Scientist: The target is the molybdopterin synthase sulfur carrier subunit from an unclassified Flavihumibacter: MNEQELQIQVFGQLTEVIGKTNINLPYTGTTGQFKTALLQAYPALANNRFVIAVDKQVLQEDGVILPGAKIALLPPFSGG

The starting nanobody, numbered sequentially, is: QVQLQESGGGLVQAGGSLRLSCAASGRTSSIYAMGWFRKAPGKEREFVAAIRWRGGSTYYADSVKGRFAFSRDNAKNTVYLQMNSLKPEDTAVYYCVATGIDVAEVGLDVYYSYWGQGTQVTVSS

In silico complex, binder last:
Amino acid sequence: MNEQELQIQVFGQLTEVIGKTNINLPYTGTTGQFKTALLQAYPALANNRFVIAVDKQVLQEDGVILPGAKIALLPPFSGG
Amino acid sequence: QVQLQESGGGLVQAGGSLRLSCAASGRTSSIYAMGWFRKAPGKEREFVAAIRWRGGSTYYADSVKGRFAFSRDNAKNTVYLQMNSLKPEDTAVYYCVATGIDVAEVGLDVYYSYWGQGTQVTVSS
């Protein structure tokens, strides 16, 4: 790998939206930049709700993702 | 909570070197990684370098590879960025960051990040 990439695992119904269970994106730094790059690469996600986890910890507030972090995209769970 | 304090910035001629330090205090046992970002006037903050606590892997932006070296002091909660062969385009405020886990009282543990206050690096031609 000649540049930093984020490894992203995709779970649940999001695998159908994306068409893959694992994706990579170029590293961009902040969580805002990450979300922007994700939606540019996979526009279908804009119509779907999802939770981002970084190193198995829920991302609730904007911040920083450092290289080497493992990211997961999870469907939101609700009892309704 | 984690507090980060940068030091080591200053004025240096092109081709010169500087060593930045970032000391972490507070809940430092929860840190998974530390890194450096920089902000030049009129530009967004950009990633410079990172080190992961577990495994010790280091990562660099393409613009600094081969010139900058990131290291950690095993005996302290301090990381260093050795900056060699500095260019005028390296001029920026350099910010230390730390990421880790915030243990939630209820529910899932939460990913957190903290920024330092920054240290100015100025590279003159």

All structures and outcomes here are computed predictions, untested by experiment.

What happens with the nanobody's threonine 99 to serine and valine 110 to alanine, both in CDR3?

Colleague: Predicted affinity is far lower. Thr99 originally rests against the target's Leu66, and Val110 against its Gln60. Both replacements trim away packing surface, but the mutant has no reliable pose, so the cause is uncertain.

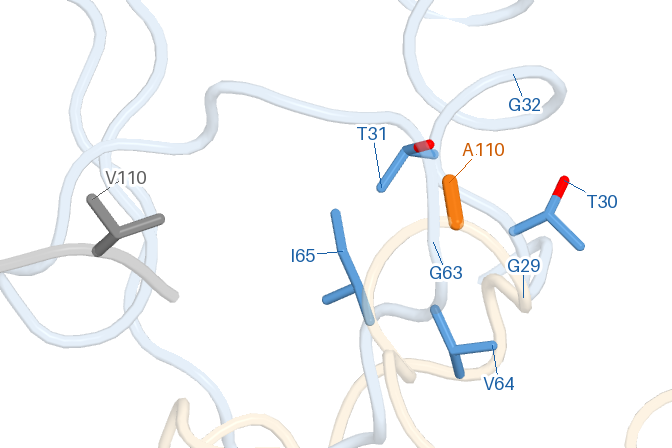
Valine 110 to alanine, overlaid on the earlier pose with target Gly63, Val64 and Ile65; old side chains are gray, new ones orange and target residues blue. The close-ups each come from a single predicted structure, whose polar contacts are dashed; the text follows the consensus of the predictions, so the two can differ.

Scientist: And arginine 52 to glycine in CDR2, with valine 97 to alanine in CDR3?

Colleague: Computed binding drops sharply. Arg52 forms a salt bridge with target Asp55, while Val97 touches target Val64 and Leu66. Shrinking both presumably removes that support, though the binding arrangement is unresolved. The starting design stays the current lead.

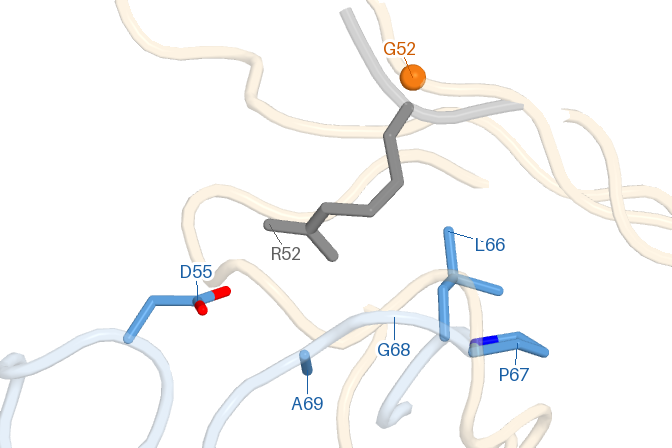
Arginine 52 to glycine, overlaid on the earlier pose with target Asp55 and Leu66 through Ala69.

Scientist: What about arginine 52 to tyrosine, plus serine 113 to threonine in CDR3?

Colleague: This mutant comes out ahead in the prediction and becomes the current lead. Tyr52 gives up the salt bridge, but lies against target Leu66 and hydrogen bonds to the backbone of target Pro67. Thr113 keeps serine's hydrogen bond to the target's Val64 backbone and adds packing against Gly63 and Val64. Covering more nonpolar surface may compensate for the lost charge pair.

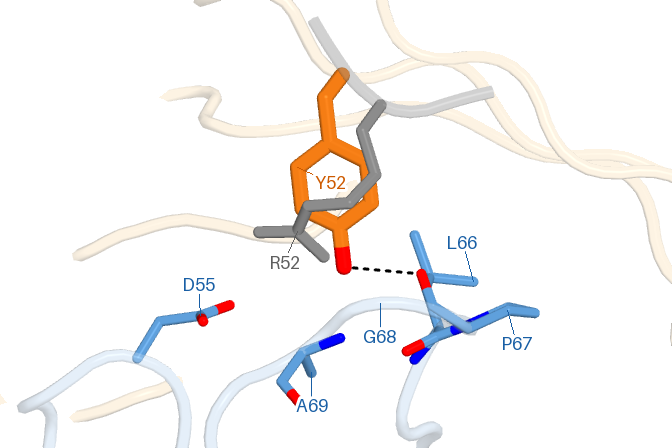
Arginine 52 to tyrosine, with target Asp55, Leu66 and Pro67.

Scientist: How does threonine 99 to leucine fare alone?

Colleague: It underperforms in silico. Leucine might be too long for the space threonine fills beside target Leu66, but without a dependable pose that is conjecture.

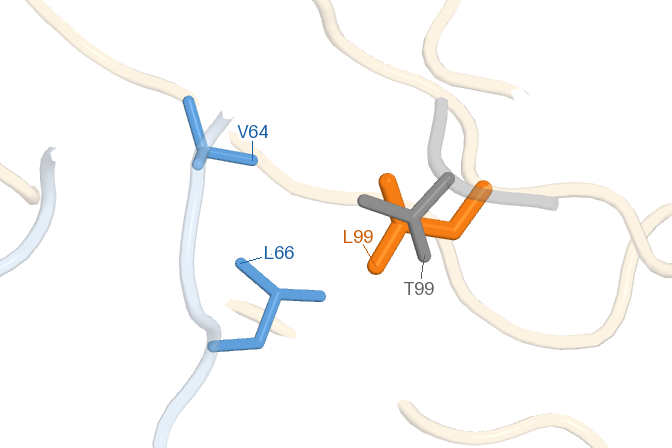
Threonine 99 to leucine, with target Val64 and Leu66.

Scientist: And tyrosine 111 to histidine, in CDR3?

Colleague: That is expected to reduce affinity. Histidine still meets target Val54, Gln57 and Leu59 and keeps the backbone pairing with Val58, but loses tyrosine's hydrogen bond to the target's Val64 backbone. The shorter side chain probably cannot reach it.

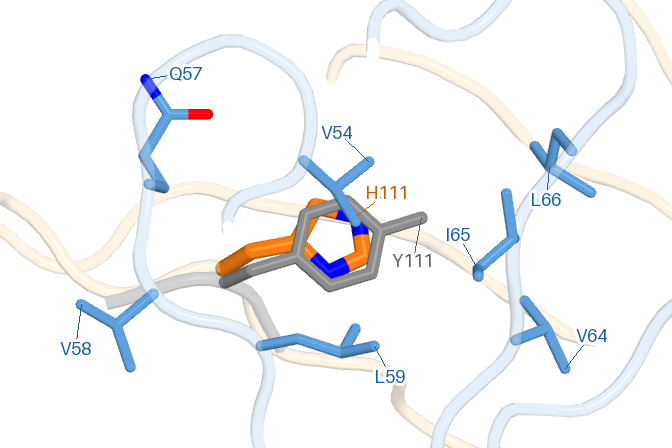
Tyrosine 111 to histidine, with target Val54, Gln57, Leu59 and Val64.

Scientist: What of methionine 34 to alanine in CDR1, with tyrosine 112 to isoleucine in CDR3?

Colleague: Computed binding goes up, and both carry forward. The local contacts hardly explain it: residue 34 only grazes target Leu66 either way, and Ile112 loses tyrosine's faint touch on target Glu61. The nanobody's Tyr32 gains a hydrogen bond to target Asp55, so the effect may be indirect.

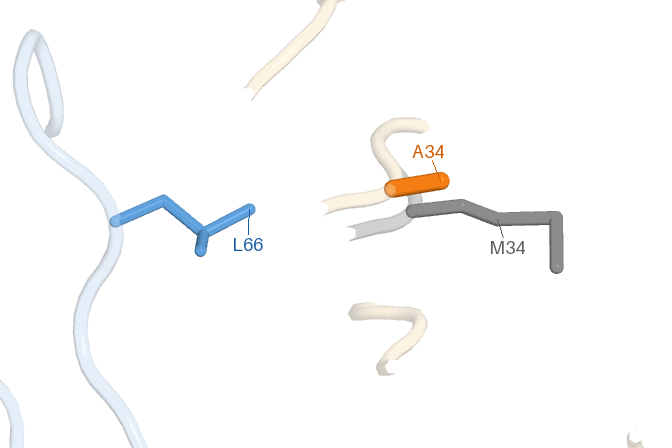
Methionine 34 to alanine, with target Leu66.

Scientist: Suppose we take threonine 99 to valine.

Colleague: Predicted affinity is higher, making this the current lead. Valine sits against target Leu66 as threonine does, with nearly the same shape but a methyl in place of the hydroxyl. Given the leucine result, this spot seems to favor a compact nonpolar side chain.

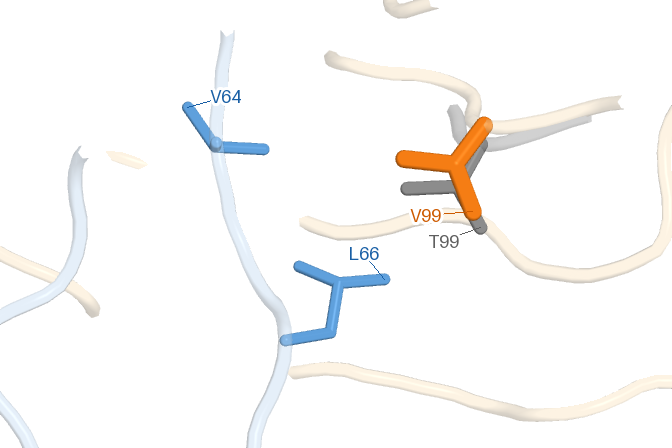
Threonine 99 to valine, with target Val64 and Leu66.

Scientist: What if we revert alanine 34 to methionine and threonine 113 to serine?

Colleague: Computed binding is about the same, so the current lead stands. Ser113 loses contact with target Gly63 but keeps the packing and hydrogen bond at Val64, and Met34 only brushes target Leu66. This hints that the earlier gains owe more to Tyr52 and Ile112, though neither is tested alone.

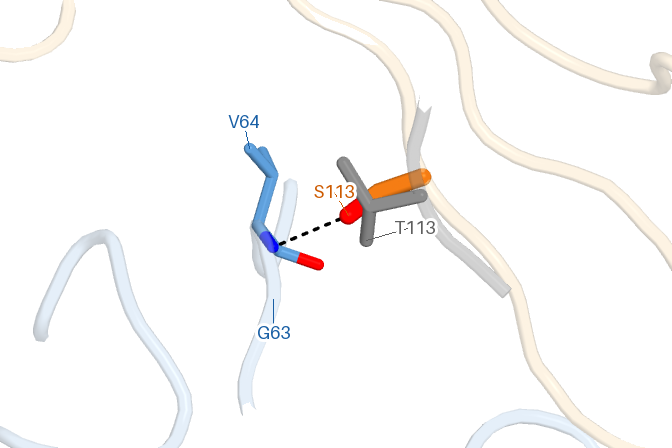
Threonine 113 to serine, with target Gly63 and Val64.

Scientist: How about tryptophan 53 to phenylalanine and threonine 58 to isoleucine in CDR2, with valine 110 to serine?

Colleague: The mutant outperforms in silico and takes over as the current lead. Neither CDR2 position touches the target consistently, before or after, and Ser110 lies against target Gln60 as valine does. The nanobody's Tyr111 gains packing on target Val64, while its Asp109 loses a backbone hydrogen bond to target Val58. CDR3 may be settling differently, but no single replacement can take the credit.

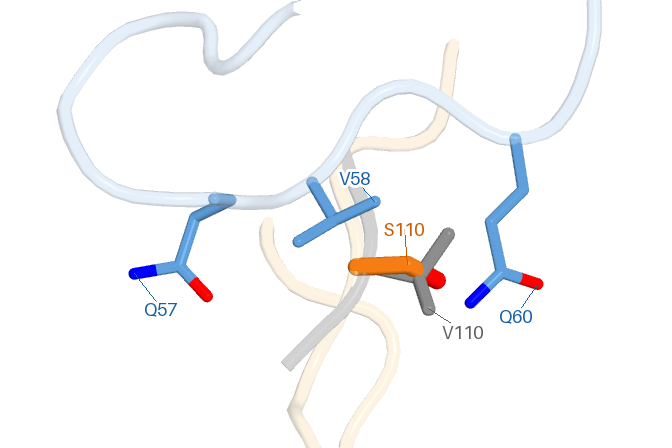
Valine 110 to serine, with target Gln57, Val58 and Gln60.

Scientist: And alanine 33 to phenylalanine in CDR1, with leucine 108 to arginine in CDR3?

Colleague: That comes out far behind in the prediction, with no trustworthy pose. In the current lead, Ala33 just skims target Leu66, and Leu108 skims target Val58 and Gln60. A bulky ring could crowd the interface, or the new charge could disturb the loop; the two cannot be separated here.

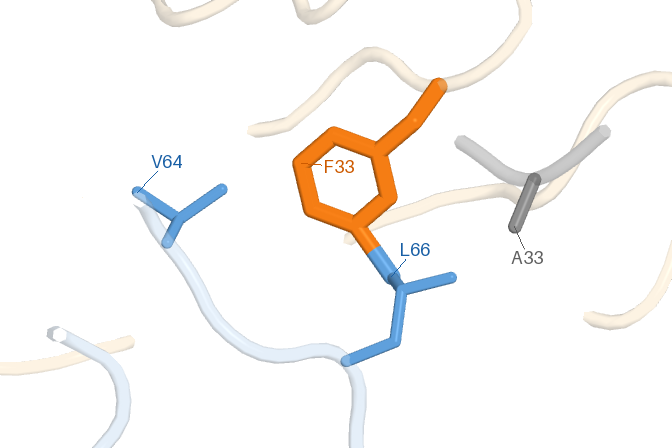
Alanine 33 to phenylalanine, with target Val64 and Leu66.

Scientist: What does tyrosine 111 to asparagine do?

Colleague: Predicted affinity is lower. Asparagine gains hydrogen bonds to target Gln57 and the Gln60 backbone, but loses the packing against Leu59 and Val64 and the bond to Val64's backbone. New polar contacts apparently cannot replace a ring spanning that hydrophobic patch.

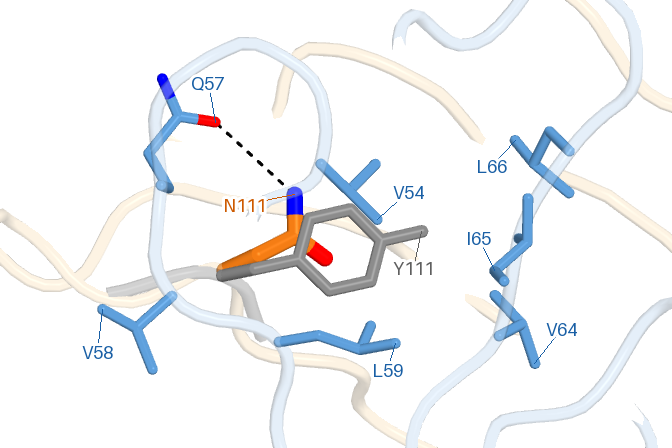
Tyrosine 111 to asparagine, with target Val54, Gln57, Leu59 and Val64.

Scientist: And alanine 34 to valine with valine 97 to histidine?

Colleague: The pair is expected to reduce affinity greatly, and its placement is uncertain. In the current lead both positions lightly touch target Leu66, and Val97 also grazes target Val64. A larger, polar histidine may suit that nonpolar surface poorly, though Val34 could contribute too.

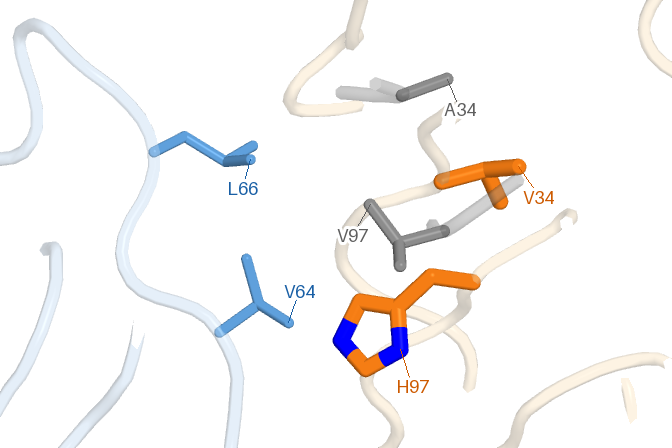
Valine 97 to histidine and alanine 34 to valine, with target Val64 and Leu66.

Scientist: What about aspartate 109 to serine, in CDR3?

Colleague: The prediction is essentially level, and the current lead stays. Aspartate has only glancing contact with target Gln57 and Val58, whereas serine hydrogen bonds to Gln57. Such a bond may add little because it replaces bonds to water.

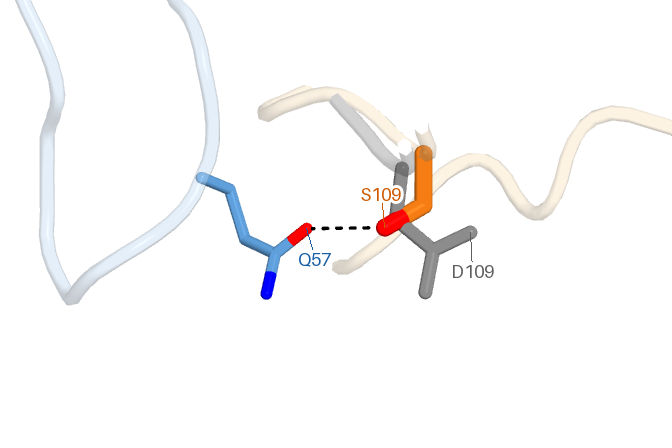
Aspartate 109 to serine, with target Gln57.

Scientist: How do tyrosine 52 to histidine, serine 110 to isoleucine and tyrosine 111 to leucine fare together?

Colleague: Computed binding goes down. His52 keeps its contacts with target Leu66 and Pro67 but lacks the hydrogen bond Tyr52 now makes to the target's Ala69 backbone. Ile110 still meets target Gln60. Leu111 loses target Leu59 and Val64, including the hydrogen bond, which echoes the other replacements at 111 without isolating the cause.

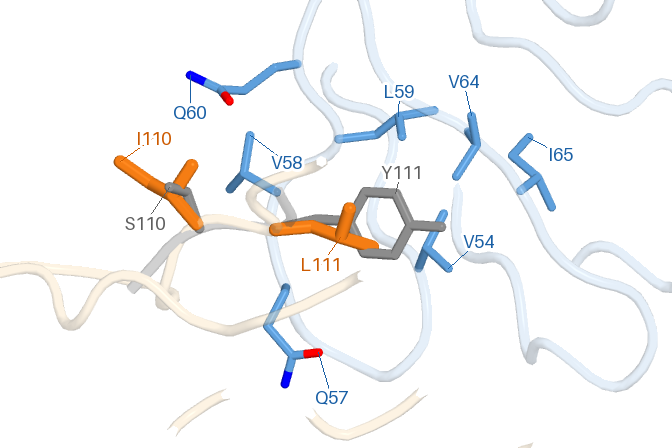
Tyrosine 111 to leucine and serine 110 to isoleucine, with target Val54, Leu59, Gln60 and Val64.

Scientist: And alanine 34 to phenylalanine, with tyrosine 59 to glycine in CDR2?

Colleague: This mutant underperforms in silico. Phe34, like alanine, scarcely reaches target Leu66. Glycine gives up Tyr59's packing against target Gln4, Pro67 and Gly68, and the neighboring nanobody Tyr60 loses its backbone hydrogen bond to Gln4. The missing ring is the likelier cause, though it is not removed alone.

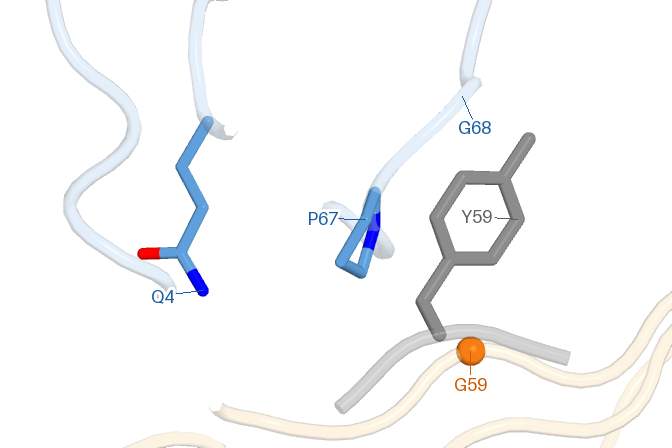
Tyrosine 59 to glycine, with target Gln4, Pro67 and Gly68.

Scientist: What happens with alanine 33 to glycine?

Colleague: Predicted affinity hardly moves, so the current lead is kept. Either residue makes only marginal contact with target Leu66, suggesting that the methyl contributes little.

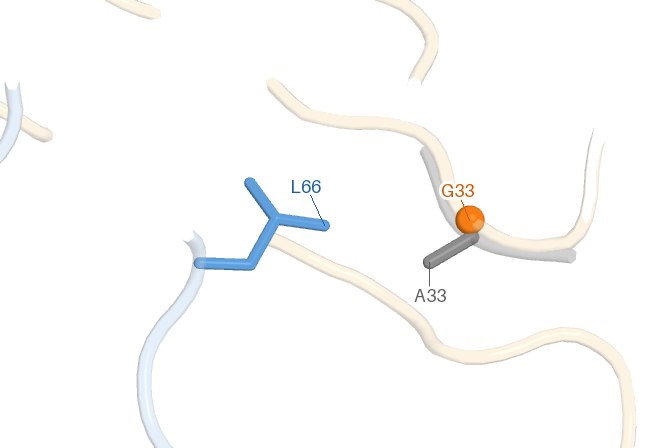
Alanine 33 to glycine, with target Leu66.

Scientist: Which design is best overall?

Colleague: The one carrying Ala34, Tyr52, Phe53, Ile58, Val99, Ser110, Ile112 and Thr113. It comes out far ahead of the start in the prediction, with a confidently modelled interface: QVQLQESGGGLVQAGGSLRLSCAASGRTSSIYAAGWFRKAPGKEREFVAAIYFRGGSIYYADSVKGRFAFSRDNAKNTVYLQMNSLKPEDTAVYYCVAVGIDVAEVGLDSYITYWGQGTQVTVSS

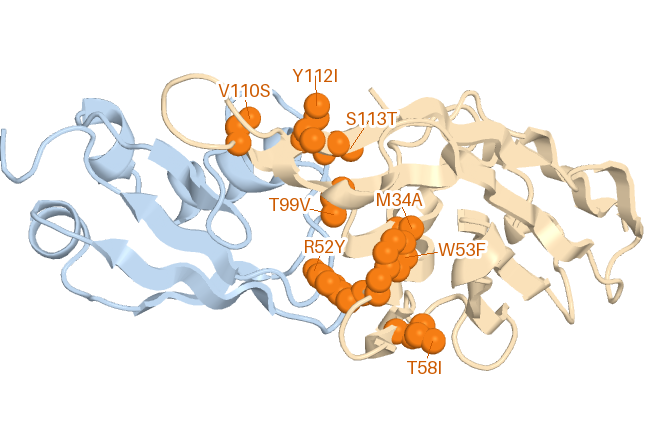
The whole final complex, with the target pale blue, the nanobody pale orange and side chains that differ from the start as orange spheres.

Scientist: So what does this target want from a binder?

Colleague: The predictions favor nonpolar cover over the target's Val64, Leu66 and Pro67, with hydrogen bonds to the nearby backbone. On the nanobody, that means a compact valine at 99 and tyrosine at 111, whose ring spans target Val54, Leu59 and Val64 while its backbone pairs with Val58. The best design also has tyrosines at 52 and 59 flanking target Pro67, and a small hydroxyl side chain at 113. Framework Phe37, Phe47 and Trp115 add packing, though they are never varied.

The predictions disfavor leucine at 99 and smaller side chains at 111. With less certainty, since these come in combinations, they also argue against glycine at 52 or 59, replacing Val97, and introducing Phe33 with Arg108. The starting salt bridge to target Asp55 appears dispensable, and an extra hydrogen bond to target Gln57 brings no predicted gain.